The target is an alanine racemase C-terminal domain-containing protein from Bacillota.

Target sequence: MTGYMVQTERILDNFRLIKKRVGKTLIIPVLAGNAFGLGDVAVARMLAEAEGIRLFAVSRLEEAERLKSSLHGIDVLLTTPYTTEQDLEKIIRADIISSVGTNETAVRLSGIAARMGRKARVHLKFDTGCGRTGYLPEDATKAAQTLKFLDALAIEGTYTDLLGVKKEKKARIQYERFQQILRSFSREGLPYGMTHIVSTGGAMLFPWAKMDAVRVGEGLTGRLEIADKWGFKKVGRLVSYVSDIRWVPAGHTVSENGAVRIRKATKIAAVPVGYADGLFVGRKRGFALYGRRKAFCEIAGKRAQIIGQPGYTTTIIDVTDIECTPGDMASFDVSPFYVNPSVRRDYV

Starting minibinder sequence: MSEFERKYREMVDEVGNDDDEEMQETLEELKEAIGKAGAEDALDDIKEIASKETFRALSDERKRYFIRDVANDVKNNPEDFPDEE

The predicted pose of the binder on its target:
């Protein structure tokens, strides 16, 4: 049966690499997109138990609700601002930490919380250059002046996002804008809570921007946007099992739509996994020669060449020089982020 | 327009979301990596992959991550992507 094998020790190893890099700075795991395809509840439980993590971040309300209902004693920061009364009431009732980036939302959230007899926990979000959501830096004083009178808000943090990690000079400009925001709050006498700026890439490249906490998502997968100089481990393999093995003669066509013509007698294995599962592999060019570009999987502990492009649910493997039998495991290096959600995640 | 540029354009059209700034940067990195490695056939492969219904169902962010992963693979493993004459 096709599944996605998640190596839990590798997730912890990746987390600890970042922890070593950032020292005393807190790490807020980002579990958006079902923890980048790894499984949000499983990863949250693992990090809570093994590393004592109690604060996680997600981007969607349903993700926050799932985590809060599945684990005890944790907090969830919702990084996408929500504004409707129905959504804000759900956030307050579930004790979810929301992001606030306008005075209109701040006032509305405070009013709803007050009517419910509760405090709304928030992180203030500032737009220092991304142009998506958040207060503008020039509005920091006005924001502070308004926020200090919103008694039903509990300001627990303040944050911004870097536009990217490609150019340090741009990151420094955003950092300086963020520092000006914090100085404005200090001048107004308004506490701003825990501060955080960077994600995985920034945490590794820009230690000067780590502040009180860093937000780590892709780093848990070991599949980084930046060149890996630290020894991250790739997490996850798509797993299936050999169904059929047969010899095909020279001249026979194989693979999706018969795109590859076999040049010499070849032993082929069929594996019931394909692009329906998220296995996206380029086509080999040239019949009988397998083309100039090769892709591999592991089968029976050995590297085996994928013939042509995976089909919808079937991939053909060259096992001519490999002793394998039906039922042998085949595994493929595939990022969890584009593996079909219907594929079961198995934690090992 | 060169054959390389034609293939690149056809691939971009199939992938979509090329008006997003992050995707534009990712596509430029891919173009540079493929051009430098002489891996023109990868453009046809990406176009074919992007035509699959399960790829089309991915979010724009996941599509960008896929393109980024290919760019990194070409950059780090150019010998795996030869376009021999």
């Amino acid at each position: 049966m096709t599944g996605y094998m998640v190596q839990t020790e590798r997730i912890l190893d990746n987390f600890r690499l970042i922890k070593k890099r950032v020292g005393k700075t807190l790490i807020i795991p980002v579990l958006a997109g079902n923890a980048f395809g790894l499984g949000d509840v499983a990863v949250a439980r693992m990090l809570a138990e093994a590393e004592g993590i109690r604060l996680f971040a997600v981007s969607r309300l349903e993700e926050a609700e799932r985590l809060k209902s599945s684990l005890h004693g944790i907090d969830v920061l919702l990084t996408t601002p929500y504004t409707t009364e129905q959504d804000l009431e759900k956030i307050i009732r579930a004790d979810i930490i929301s992001s606030v980036g306008t005075n209109e939302t701040a006032v509305r959230l405070s009013g709803i919380a007050a009517r419910m007899g509760r405090k709304a926990r928030v992180h203030l979000k500032f737009d220092t250059g991304c142009g998506r959501t958040g207060y503008l830096p020039e509005d920091a004083t006005k924001a502070a002046q308004t926020l200090k009178f919103l008694d039903a808000l509990a300001i627990e943090g303040t944050y911004t996002d870097l536009l990217g990690v490609k150019k340090e000079k741009k990151a420094r400009i955003q950092y300086e804008r963020f520092q000006q925001i914090l100085r404005s709050f200090s001048r107004e006498g308004l506490p701003y809570g825990m501060t955080h700026i960077v994600s995985t890439g920034g945490a590794m490249l820009f230690p000067w921007a780590k502040m009180d906490a860093v937000r780590v998502g892709e780093g848990l997968t070991g599949r980084l946007e930046i060149a890996d100089k630290w020894g991250f481990k790739k997490v996850g393999r798509l797993v299936s099992y050999v169904s059929d093995i047969r010899w095909v003669p020279a001249g026979h066509t194989v693979s999706e739509n018969g795109a590859v013509r076999i040049r010499k007698a070849t032993k082929i294995a069929a594996v019931p996994v394909g692009y329906a599962d998220g296995l996206f592999v380029g086509r080999k060019r040239g019949f009988a020669l397998y083309g100039r570009r090769k892709a591999f999987c592991e089968i029976a502990g050995k590297r085996a060449q994928i013939i042509g492009q995976p089909g919808y649910t079937t991939t053909i493997i060259d096992v001519t020089d490999i002793e394998c039998t039906p039922g042998d495991m085949a595994s493929f290096d595939v990022s969890p982020f584009y593996v079909n959600p219907s594929v079961r995640r198995d934690y090992v | 327009m060169s054959e390389f540029e034609r293939k690149y354009r056809e691939m971009v059209d199939e992938v979509g979301n090329d008006d997003d700034e992050e995707m534009q940067e990712t596509l430029e990195e891919l173009k540079e990596a493929i051009g430098k490695a002489g891996a023109e056939d990868a453009l046809d492969d990406i176009k074919e992959i992007a035509s699959k219904e399960t790829f089309r169902a991915l979010s724009d962010e996941r599509k960008r991550y896929f393109i980024r992963d290919v760019a990194n693979d070409v950059k780090n493993n150019p010998e795996d992507f030869p376009d021999e004459e």

All structures and all changes in binding described here were computational predictions, and none was checked by experiment.

The first mutant, R62Y, scored far below the starting design. In helix 5 of the binder, Arg62 had hydrogen-bonded to the backbone of the target's Gly33 and Phe337 while resting against Phe337. With tyrosine there, no reliable binding arrangement emerged. A rigid ring probably could not reach those backbone groups as the flexible arginine had.

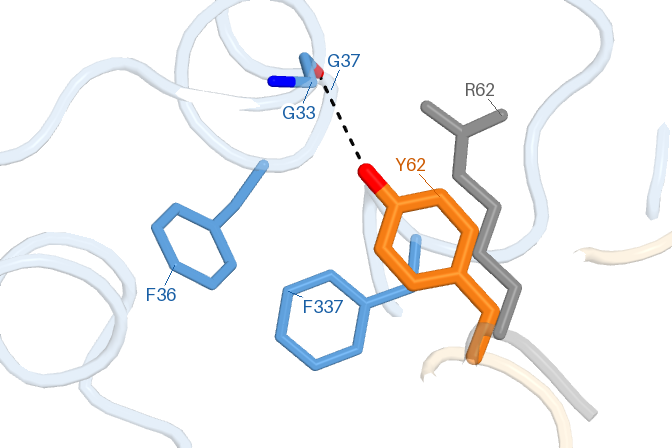
R62Y near the target's Gly33, Phe36 and Phe337, with the old side chain gray, the new one orange and target residues blue. Here and below, any dashes link polar atoms that lie close in one sampled model; only those that persist from model to model count as bonds in the text.

With E22R+I49Q+F55M, predicted affinity was lower than the parent's. Binder residue 22, formerly just grazing the target's Arg132, now placed a positive charge beside it. In helix 3, Gln49 exchanged isoleucine's packing on target Phe280 for a hydrogen bond to the Val281 backbone, while Met55 preserved contact with Phe280. Charge repulsion and weaker hydrophobic packing were both plausible causes.

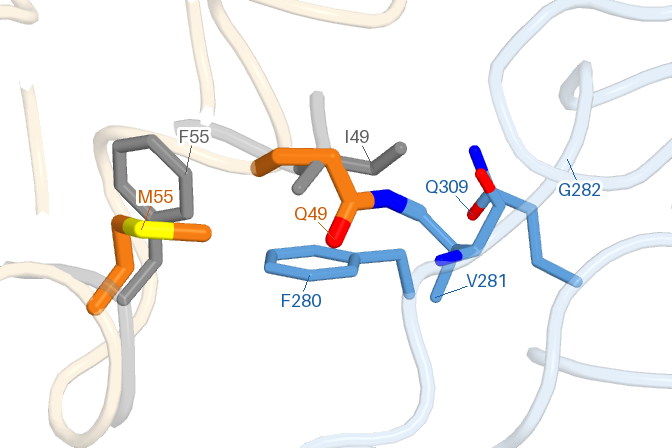
I49Q and F55M near the target's Phe280, Val281 and Gln309.

E25Y+E48V+I49Y ranked far worse and could not be placed on the target with confidence. The binder's Glu25 had made no lasting contact and Glu48 had only brushed target Gln309. Ile49, however, had leaned on target Phe280, so crowding by the larger tyrosine was a reasonable, though unproven, suspect.

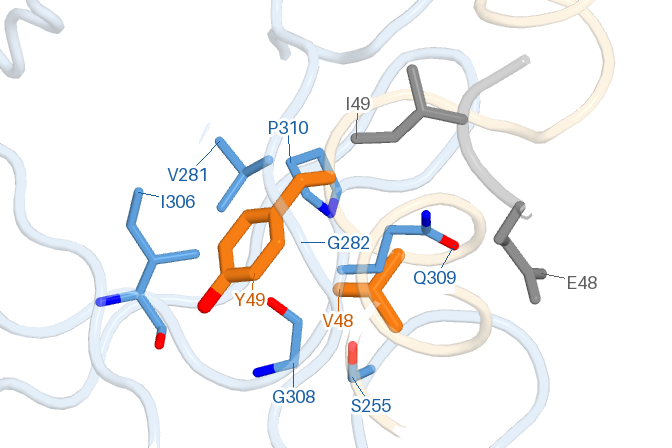
I49Y and E48V overlaid on the parent's pose, near the target's Val281, Gly282 and Gln309.

The modelled interface deteriorated sharply with E48G+Y65Q+D69A, leaving no dependable pose. In binder helix 5, Tyr65 had lain against the target's Phe36 and Phe337, and Asp69 had hydrogen-bonded to Tyr338. The replacements removed both the ring and the carboxylate, and glycine may also have loosened helix 3.

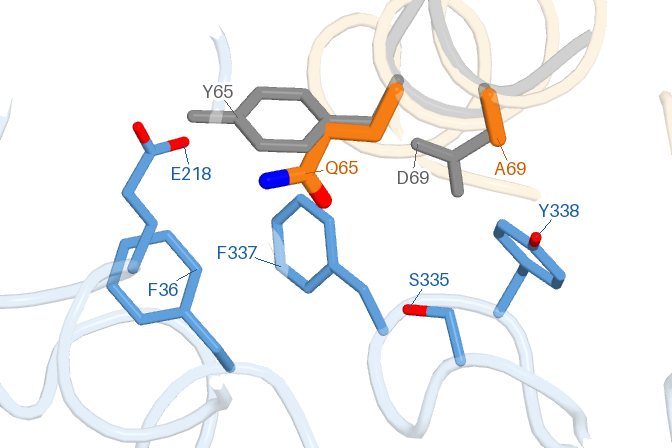
Y65Q and D69A overlaid on the parent's pose, near the target's Phe36, Phe337 and Tyr338.

D45Y+R62F+R68Q scored far below the parent, with its placement uncertain. The binder's Asp45 had sat against target Gly282 and Arg283, hydrogen-bonding to the latter's backbone, and Arg68 had formed a salt bridge with target Glu218. Arg62 also gave way to a side chain unable to make its hydrogen bonds. Any of these changes could have been decisive.

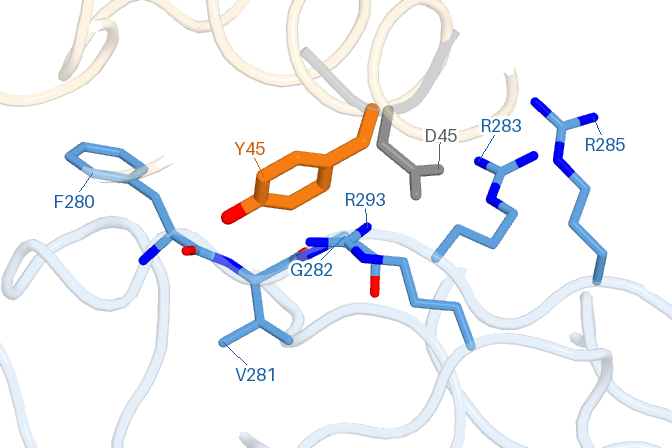
D45Y overlaid on the parent's pose, near the target's Gly282, Arg283 and Arg285.

F66T alone made predicted affinity far lower, and no convincing complex was found. The binder's Phe66 had packed against both Phe280 and Tyr338 of the target. Small, polar threonine presumably could not span that aromatic surface, suggesting that the ring served as an anchor.

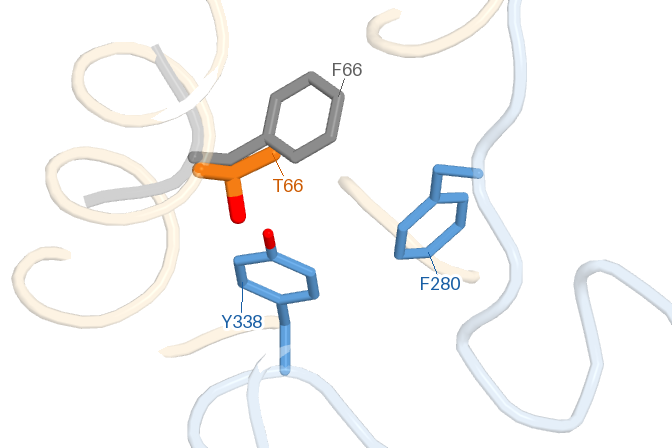
F66T overlaid on the parent's pose, beside the target's Phe280 and Tyr338.

E48D+V70A+N72I ranked better and became the parent. The binder's Asp48 hydrogen-bonded to target Gln309, which the longer glutamate had only skimmed. Ile72 settled against target Glu225, whose side-chain carbons can support nonpolar packing, where asparagine had made slight contact. Ala70 lightly met target Tyr290. As the pose shifted, binder Glu84 gained a salt bridge to target Arg285 and binder Phe81 eased off Arg293. No replacement could be credited individually.

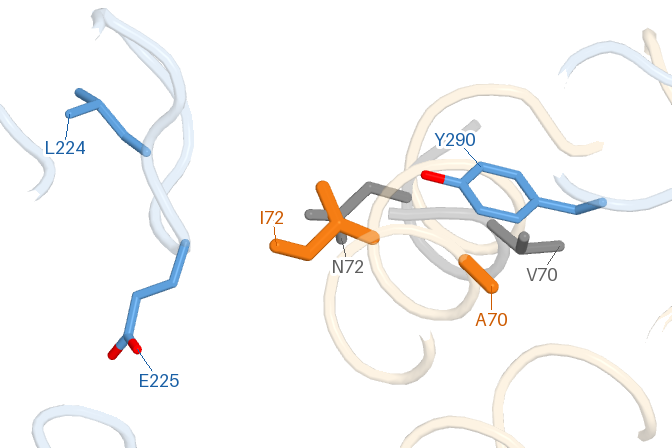
N72I and V70A near the target's Leu224, Glu225 and Tyr290.

The mutant E22N+D69N+A70L scored below this new parent, in which binder Glu22 had formed a salt bridge with target Arg132. Neutral Asn22 lost that pairing. Asn69 gave up aspartate's hydrogen bond to target Tyr338 and its packing on Tyr290, merely grazing Ser335, and Leu70 found no steady partner. The Glu84 salt bridge also vanished. The amides were apparently poor substitutes for the acids, although their effects were not separated.

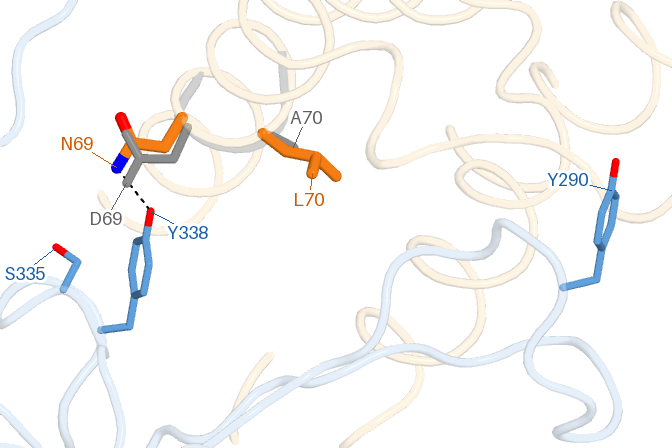
D69N and A70L near the target's Tyr290, Ser335 and Tyr338.

For E21V+A42N+F66M, predicted affinity was far lower. The parent's Phe66 had nestled among the target's Phe280, Leu289, Tyr290 and Tyr338, whereas methionine reached only Phe280 and Tyr338. Neither Val21 nor Asn42 held a target contact. The binder moved, losing Arg68's packing on target Glu225 and the Glu84 salt bridge. Together with F66T, this suggested that position 66 needed a broad ring as well as hydrophobicity.

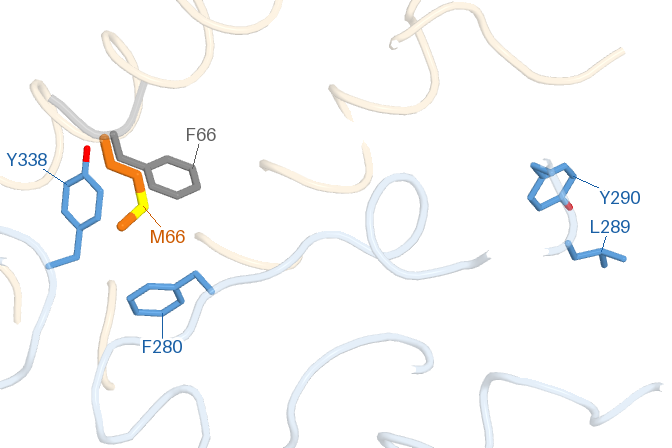
F66M among the target's Phe280, Leu289, Tyr290 and Tyr338.

I49T+E79S+F81Q ranked worse. The binder's Thr49 still touched target Phe280 but lost isoleucine's contact with Val281. In the binder's tail, Ser79 just reached target Gly291, and Gln81 lost phenylalanine's faint contacts with Arg292 and Arg293. The shifted pose brought binder Lys75 near the like-charged target Lys166 and broke the Glu84 salt bridge. Reduced packing and poorer charge matching may both have contributed.

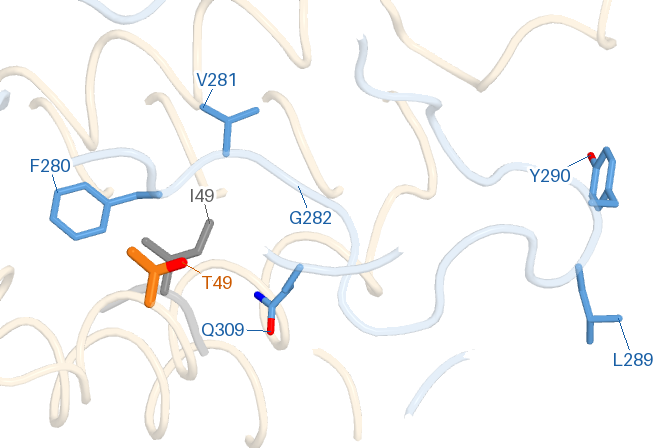
I49T near the target's Phe280, Val281 and Leu289.

The single replacement R62M caused the modelled interface to deteriorate greatly. The binder took up a different pose, with Met62 making no lasting target contact. Methionine is long and flexible like arginine but cannot donate side-chain hydrogen bonds to the backbone of target Gly33 and Phe337, implying that polarity mattered here.

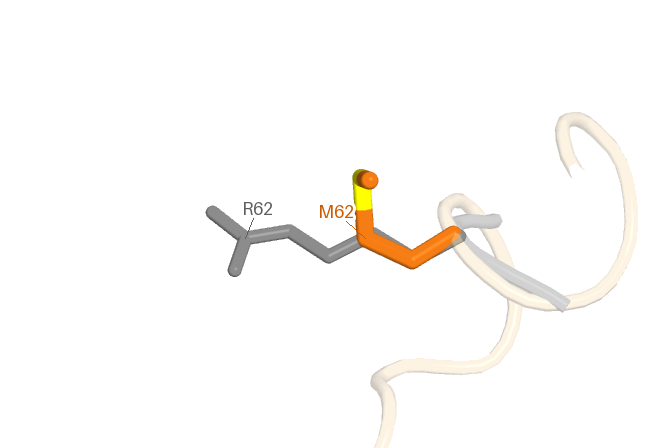
R62M with the parent laid onto the mutant's pose, and no target residue close enough to be drawn.

D41P+Y65F+D69E scored far below the parent and yielded no trustworthy pose. Binder Asp41 had formed a salt bridge with target Lys284, and proline both removed the charge and risked distorting helix 3. Phe65 lacked tyrosine's hydroxyl, while Glu69 lengthened the side chain that had bonded to target Tyr338. With proline present, neither conservative replacement could be judged separately.

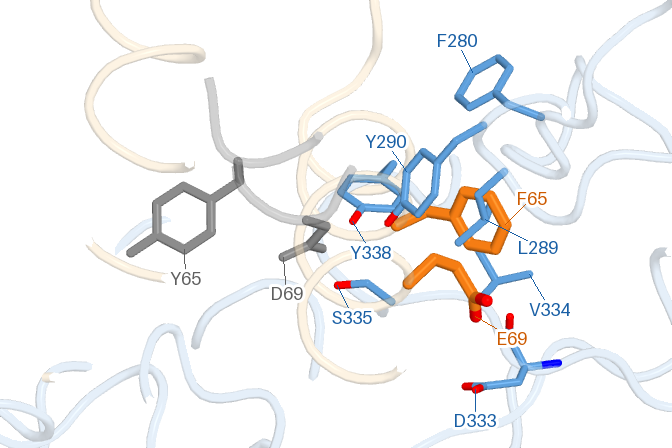
D69E and Y65F overlaid on the parent's pose, near the target's Tyr290, Ser335 and Tyr338.

With R62Q, predicted affinity was higher, and the mutant was carried forward. The binder's Gln62 retained the packing on target Phe337 and the hydrogen bond to its backbone, giving up the bond to Gly33. In the adjusted pose, binder Asp44 and Asp45 met target Lys284, and Asp45 bonded to the Arg285 backbone, though the Glu84 salt bridge was lost. Position 62 thus seemed to need a flexible hydrogen-bond donor, which neither tyrosine nor methionine supplied, while the positive charge was dispensable.

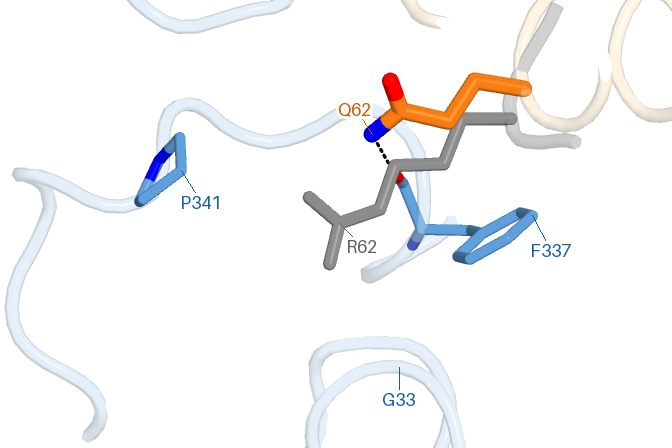
R62Q near the target's Gly33, Phe337 and Pro341.

The modelled interface improved with L58F+N76R+P82S, and all three replacements were kept. In the loop before binder helix 5, Phe58 packed against target Phe280 and Tyr338, which leucine had scarcely reached. Arg76 hydrogen-bonded to the backbone of target Glu225 and Ile226, where asparagine had lacked a steady partner. Ser82 traded proline's packing on target Arg292 for glancing contacts with Arg285 and Arg293. The pose shifted, bringing binder Thr54 onto Phe280 and Tyr65 onto Tyr338, while the recent Asp44 and Asp45 contacts disappeared. Fuller aromatic packing and the new hydrogen bonds plausibly shared the credit.

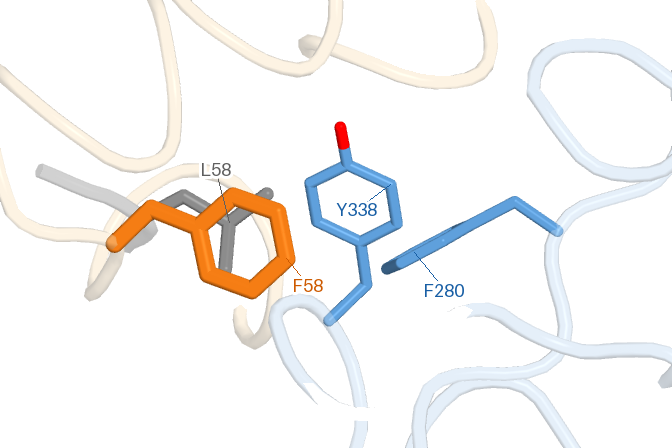
L58F beside the target's Phe280 and Tyr338.

The best design carried E48D+L58F+R62Q+V70A+N72I+N76R+P82S. It ranked far better than the starting design, and its interface was predicted with confidence.

Final sequence: MSEFERKYREMVDEVGNDDDEEMQETLEELKEAIGKAGAEDALDDIKDIASKETFRAFSDEQKRYFIRDAAIDVKRNPEDFSDEE

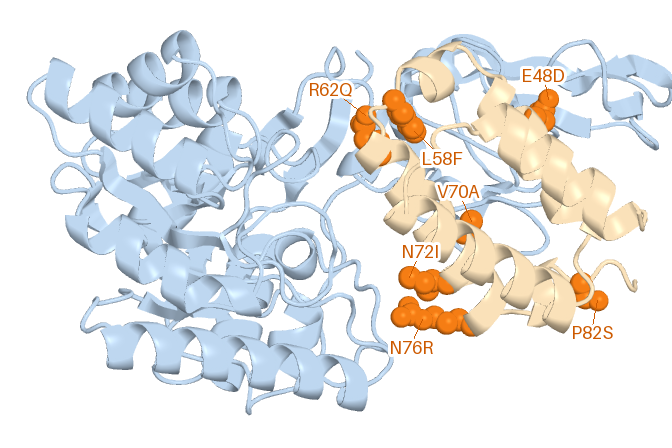
The final complex, with the target pale blue, the binder pale orange and side chains differing from the start shown as orange spheres.

Overall, the predictions favored a binder that covered the target's aromatic residues Phe36, Phe280, Phe337 and Tyr338 with hydrophobic side chains. Binder Phe66 was the clearest anchor, accompanied by Ile49, Phe55, Phe58 and Tyr65. Position 62 favored a flexible donor aimed at the target's Phe337 backbone, with glutamine the best of those tried.

Around this core, the favored design matched the target's polar groups: binder Glu22 with Arg132, Glu29 with Lys166, Asp45 with Arg283, Asp48 with Gln309, Asp69 with Tyr338 and Arg68 with Glu218. Binder Ile72 and Arg76 added packing and backbone hydrogen bonds around target Glu225. Support for these was less direct, since none was changed alone.

The predictions argued most clearly against aromatic or nonpolar side chains at binder position 62 and against removing the ring at 66. More tentatively, they disfavored polar or bulky replacements for Ile49, replacing Asp69, proline or glycine in helix 3, and positive charges beside the target's Arg132 or Lys166.